Q: The target is an SHSP domain-containing protein from Sulfolobaceae.

Target sequence: MVHPSKTAENSVEEEEHEMMEPIKKELSKRIEEASREFYENVLPPMDIYEQEGYLFIVADLAGFQKDNIKVRLVSEDYIEIKAERENKTEGTKYLSQRPSKIERGIRLPLRIKTDQGISAKYDNGVLTIKAPVQSGGVTIKVE

Starting minibinder: SPEEAAEEIRELLEEMYELTEEYKRKYRESQEAGKMDYAYLNRLREEFERTLEEAVRKDQALLRM

Folding the sequences together gives this model.
Amino acid sequence: MVHPSKTAENSVEEEEHEMMEPIKKELSKRIEEASREFYENVLPPMDIYEQEGYLFIVADLAGFQKDNIKVRLVSEDYIEIKAERENKTEGTKYLSQRPSKIERGIRLPLRIKTDQGISAKYDNGVLTIKAPVQSGGVTIKVE
Amino acid sequence: SPEEAAEEIRELLEEMYELTEEYKRKYRESQEAGKMDYAYLNRLREEFERTLEEAVRKDQALLRM
């Protein structure tokens, strides 16, 4: 009968480590993928308010380059924001929340004019959209 | 054990996927209703963040095993 030795225990531990490495790698990858999926779908922190006939949307979009942010007026009450960047992360990742791509449509609480007068500014990581508000409905004469 | 830690991480991943699907569903529902339920969406984001933090913590512990 052979008793296990310290060398045999170490060999078993090495084999268990080697068997677990692919699992650890896969789990870490799945965490990163799950985090990226959520943060690509989550609204960035934002304020939406009306002042002096204008609707303002102020959104936190830190870390993007201005030329890689697109704001598209889809309709009089729907604006689309797209932003992209490369997240080049080297080394050990302990937490990955910052999205490399944002594509969000924002349903506005009121209707805006779709002609001229819409502006978007990006400064200090903050996107500010300013759009003129439509007047209320149309008065129809009764004859 | 490493196997137990791996299983705990899988459970947290399932919770993260479920929270993501709920966020997407509620986001779409709020869009169709014409007003956004920002408070509920924010609570989902906070719950996801807590779950993610726990998953990362356990993942780091597993990586050191």

All structures and binding outcomes here are computational predictions, not measurements.

What does P2A/F48H do to the binder?

A: Predicted affinity is about unchanged, so the starting design stays. In helix 1, alanine touches the target's M20 as proline does. In helix 2, histidine keeps phenylalanine's contact with target F38 but loses S35 and Y39. Elsewhere, binder Q31 reaches target Y78 and binder M36 reaches target R107, which may offset those losses.

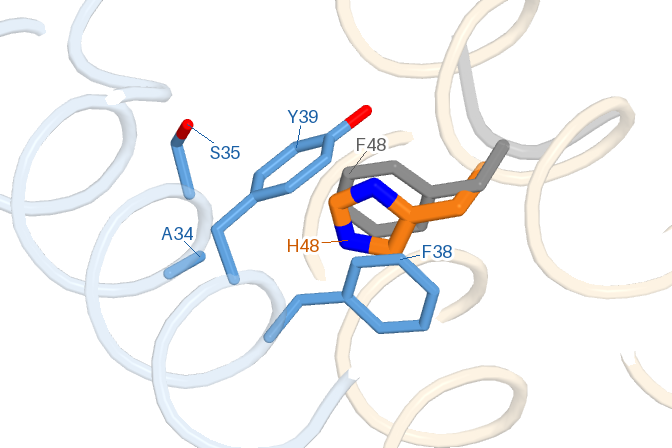
F48H beside target A34, S35, F38 and Y39, with the old side chain gray, the new one orange and target residues blue. Dashes in these pictures mark polar contacts in a single prediction; the description keeps to bonds found in a majority of the models.

Q: What about Q31L/R45K?

A: This design is superior by the score and becomes the best design so far. In helix 1, Q31 hydrogen-bonds to the target backbone at G105 and R107. Leucine instead rests against target Y78, while its own backbone bonds to R107. In helix 2, lysine keeps arginine's contacts with target F38 and V42. A nonpolar side chain plausibly suits the Y78 ring, but neither mutation can be credited alone.

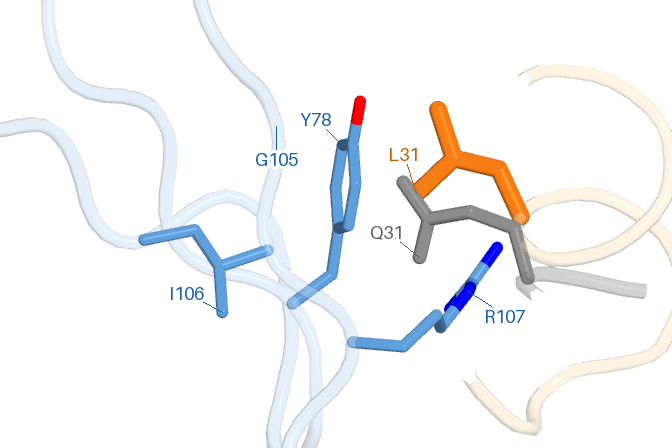
Q31L with target Y78, G105, I106 and R107.

Q: How does I9W/E21R fare?

A: Predicted affinity decreases, and both helix 1 mutations are dropped. I9 touches target L27 and I31, whereas tryptophan reaches only L27. Arginine removes E21's negative charge from beside target E37 but finds no lasting partner. The bulky ring may fit this hydrophobic patch poorly, though either mutation could be responsible.

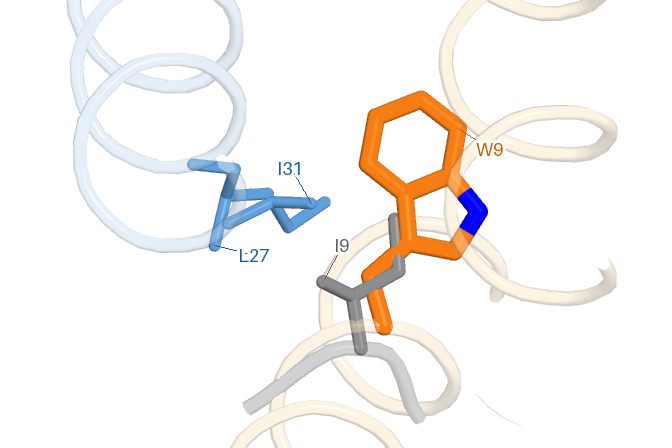
I9W with target L27 and I31.

Q: And K35R, in the binder's loop?

A: It is about level by the score and is not kept. Both positively charged side chains only graze target R107, so the swap changes little locally.

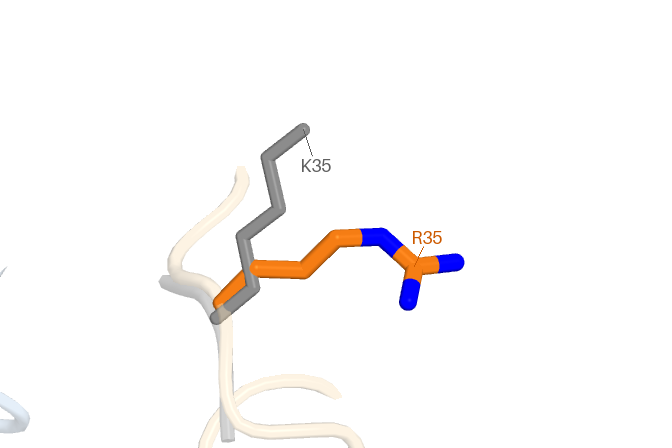
K35R, with no target residue close enough to be drawn.

Q: What happens with Y23F, in helix 1?

A: The design is inferior by the score, so tyrosine stays. Y23 lies against target F38, N41 and V42 and hydrogen-bonds to the backbone of L43. Phenylalanine keeps F38 and V42 but loses N41 and the bond. Since only a hydroxyl is removed, that bond probably helps anchor the ring.

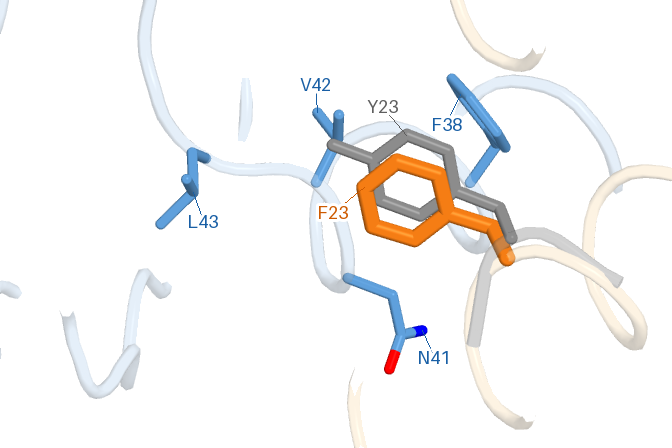
Y23F among target F38, N41, V42 and L43.

Q: How does E3Q/D59V compare?

A: Predicted affinity holds roughly steady, and neither is adopted. Position 3, in helix 1, only skims target M20 either way. In helix 2, valine gives up aspartate's hydrogen bond to target S28, keeps I31 and adds L27, while binder I9 loses target I31. A hydrophobic contact may be making up for a polar one.

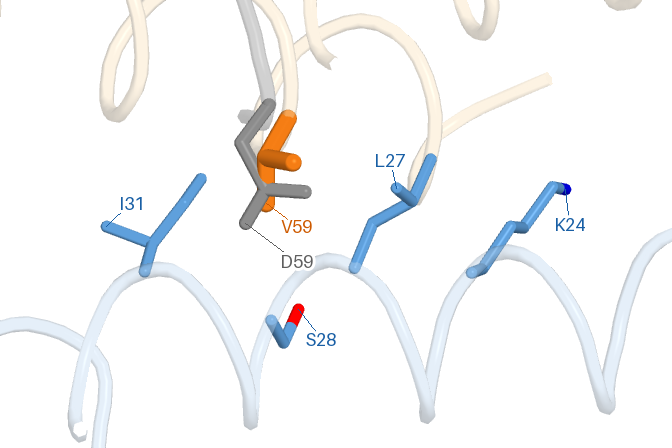
D59V near target K24, L27, S28 and I31.

Q: What comes of T20H/E49L?

A: Predicted affinity decreases, so the pair is discarded. In helix 1, histidine keeps threonine's contact with target F38, adds E37 and hydrogen-bonds to N41. In helix 2, leucine replaces glutamate's hydrogen bond to target Y39 with nonpolar contacts to F38 and Y39. Meanwhile, binder M16 loses target A34, and binder Y23 loses its bond to target L43. As with Y23F, losing that bond may be costly, though which mutation disturbs it is unclear.

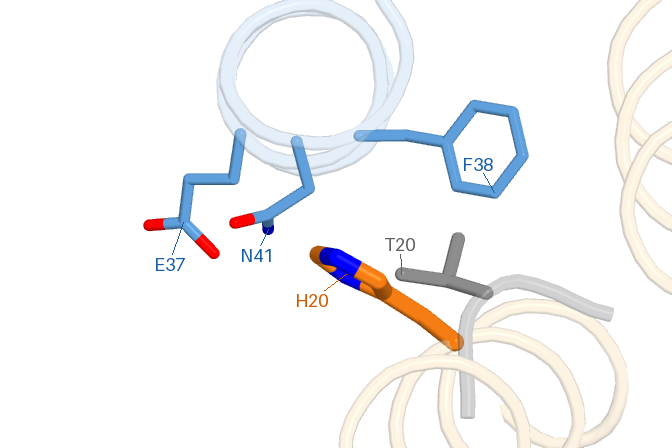
T20H with target E37, F38 and N41.

Q: And L13I/F48W?

A: The score puts it about even with the best design so far, which stays. In helix 1, isoleucine meets target R30 and I31 just as leucine does. In helix 2, tryptophan keeps target S35 and F38 and adds Y39. Binder Y17 gains contacts while binder I9 and L52 lose some, so the changes may cancel.

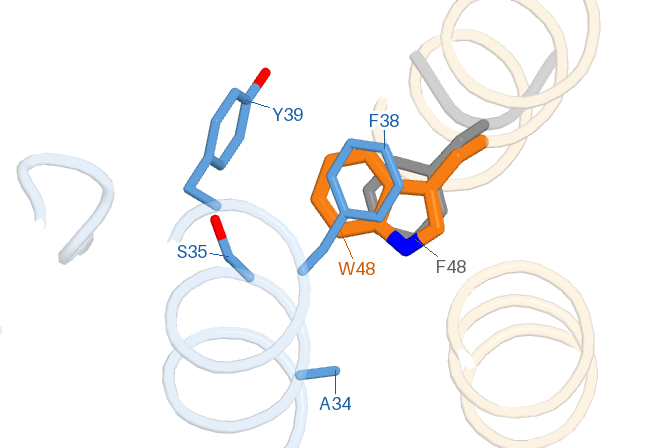
F48W beside target A34, S35, F38 and Y39.

Q: What does Y23F/F48Q give?

A: It is inferior by the score and is set aside. F23 again lacks the bond to target L43, and now touches only V42. Glutamine at 48 keeps target F38 but loses S35. Among other shifts, binder T20 and Y27 lose target F38 and L43, respectively. Y23F alone already lowers predicted affinity, so this says little about glutamine.

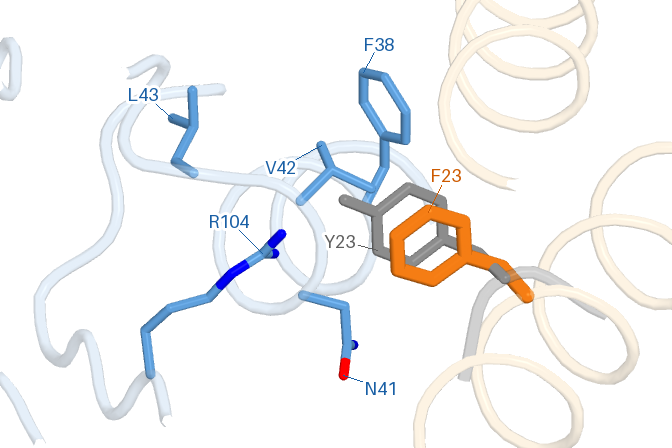
Y23F with target F38, N41, V42, L43 and R104.

Q: How about A6V/T20N, both in helix 1?

A: Predicted affinity hardly moves, and neither is carried forward. Valine settles against target I23 and L27, which alanine only brushes. Asparagine keeps target F38 and adds a hydrogen bond to E37. However, binder P2, I9 and M16 lose target M20, I31 and A34, respectively, perhaps balancing the gains.

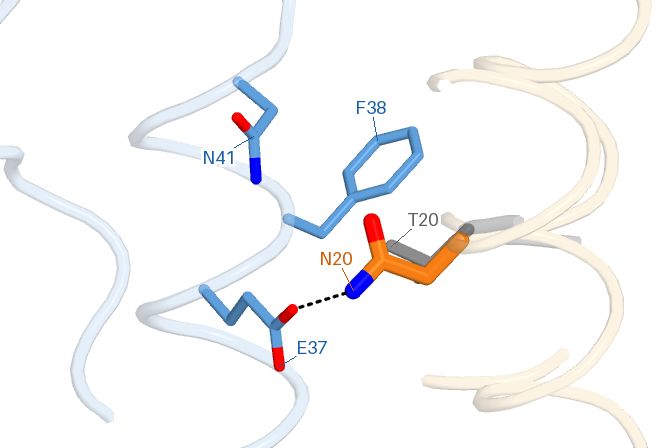
T20N near target E37, F38 and N41.

Q: What is the effect of Y27F/L62I?

A: Predicted affinity decreases, and both are dropped. In helix 1, phenylalanine keeps target L43 and adds R104, but cannot make tyrosine's hydrogen bond to the G105 backbone. In helix 2, isoleucine still touches target K24 and adds M20, but the bond from the binder backbone to K24 goes. The lost bonds may outweigh the gains, which include a salt bridge from binder D59 to target K24. Each mutation's share is unknown.

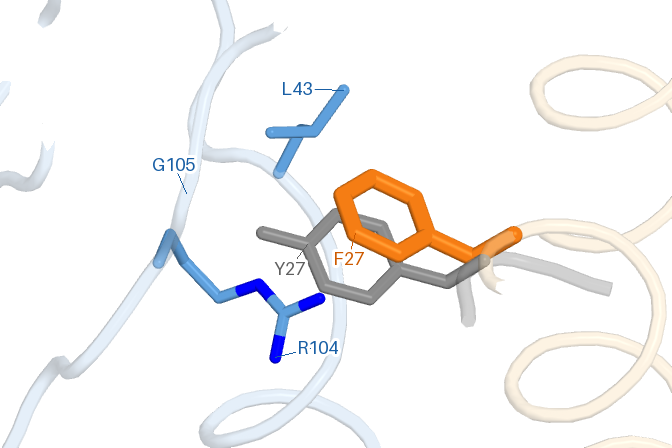
Y27F with target L43, R104 and G105.

Q: Where does I9L/L31V land?

A: It is essentially tied by the score and is not kept. Both helix 1 swaps preserve their contacts: leucine with target L27 and I31, and valine with target Y78 and, through its backbone, R107. Although binder A55 loses target I31, similar aliphatic side chains seem acceptable at both sites.

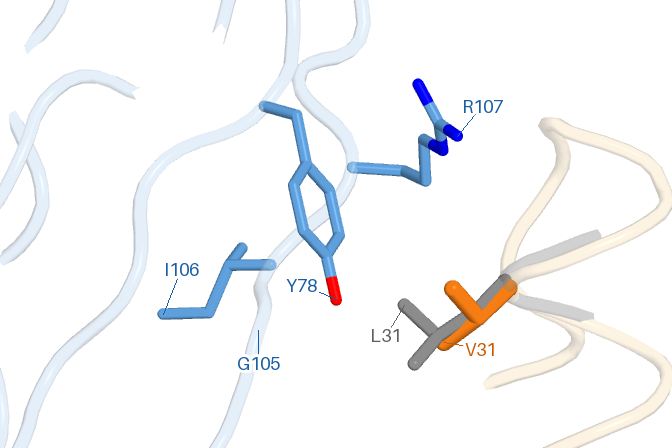
L31V beside target Y78, G105, I106 and R107.

Q: What about K24N, in the binder's helix 1?

A: Predicted affinity increases, making this the best design so far. Lysine forms a salt bridge with target E37 and touches N41. Asparagine gives up the bridge but hydrogen-bonds to target N41 and R104. A short, neutral amide can both donate and accept hydrogen bonds, which may suit a site near arginine better than a positive charge does. Binder E21 also no longer sits close to target E37, possibly easing repulsion.

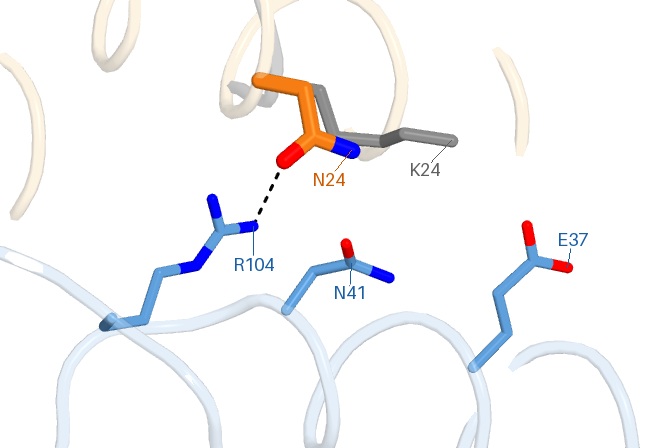
K24N with target E37, N41 and R104.

Q: How does Y17K/L31Q do?

A: By the score it is inferior, so both helix 1 mutations are left behind. Y17 leans on target A34, whereas lysine makes no consistent contact. Glutamine at 31 keeps the backbone bond to target R107 but loses leucine's packing against Y78 and R107. Lost nonpolar contact at either site could explain the result.

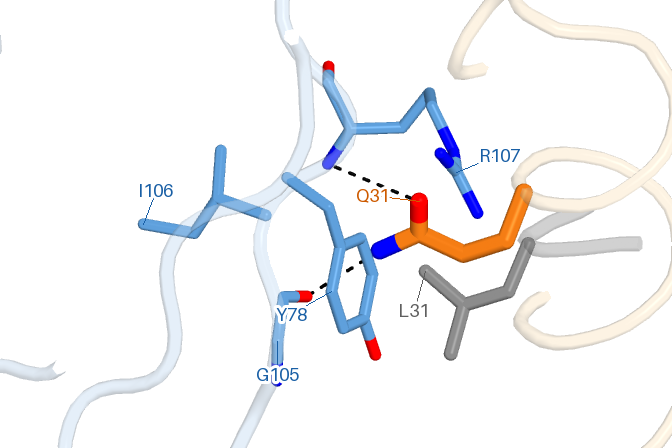
L31Q near target Y78, G105, I106 and R107.

Q: And L44I/L62F, both in helix 2?

A: This design is superior by the score and takes over as the best design so far. Position 44 only grazes target F38 with either residue. L62 contacts just target K24, while phenylalanine spreads across M20, I23, K24 and L27. The backbone hydrogen bond to target K24 passes from position 62 to binder L63. The ring's wider coverage of this largely hydrophobic patch is a plausible cause, though the mutations come together.

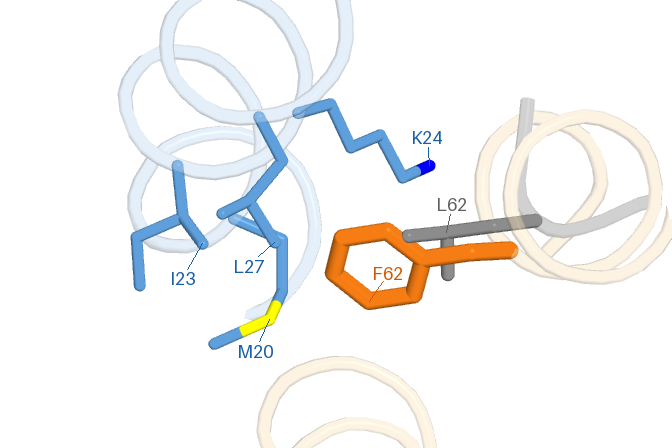
L62F among target M20, I23, K24 and L27.

Q: What does Y40K/I44L do?

A: Predicted affinity stays about the same, and neither is adopted. In helix 2, position 40 has no stable target contact before or after, and position 44 remains at the fringe of target F38. Restoring L44 at no evident cost, albeit alongside Y40K, points to L62F as the source of the previous gain.

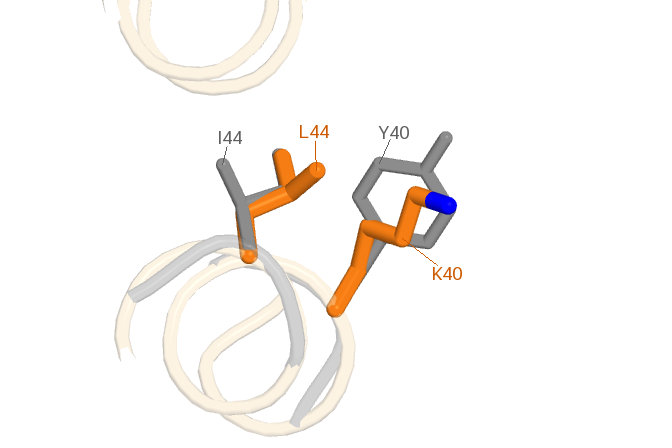
I44L and Y40K, with no target residue close enough to be drawn.

Q: Which design is best overall?

A: The one carrying K24N/Q31L/L44I/R45K/L62F. It is far superior to the start by the score, and its interface is predicted with confidence.

Final sequence: SPEEAAEEIRELLEEMYELTEEYNRKYRESLEAGKMDYAYLNRIKEEFERTLEEAVRKDQAFLRM

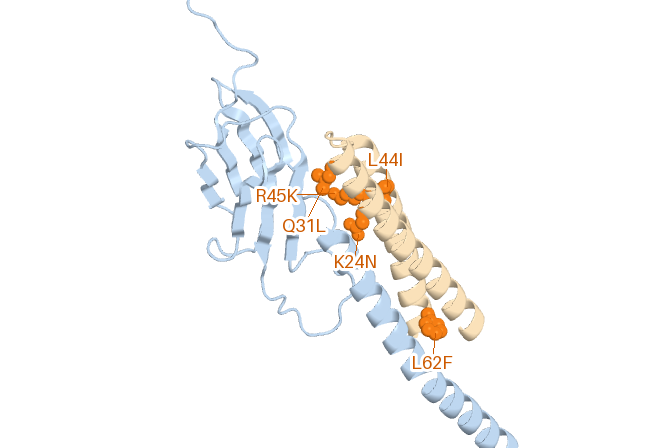
The whole final complex, with the target pale blue, the binder pale orange and side chains that differ from the start as orange spheres.

Q: What does this target want from a binder?

A: The predictions favor hydrophobic cover along the target's helical stretch from M20 to Y39. That means an aromatic ring at binder position 62 and medium aliphatic side chains at 9 and 13, over target L27 and I31. Binder F48 faces target F38, and histidine or tryptophan also appears tolerated there. An aliphatic residue at binder position 31 seems to suit target Y78.

They also favor well-placed hydrogen bonds: binder Y23 to the target's L43 backbone, binder N24 to target R104, and probably binder Y27 to the target's G105 backbone. The evidence is clearest for 23 and 24, each changed alone.

They argue against removing Y23's hydroxyl. Paired mutations also caution, less firmly, against phenylalanine at 27, tryptophan at 9, histidine at 20, lysine at 17 and glutamine at 31. Swaps at peripheral binder positions such as 3, 35 and 40 appear to do little for predicted affinity.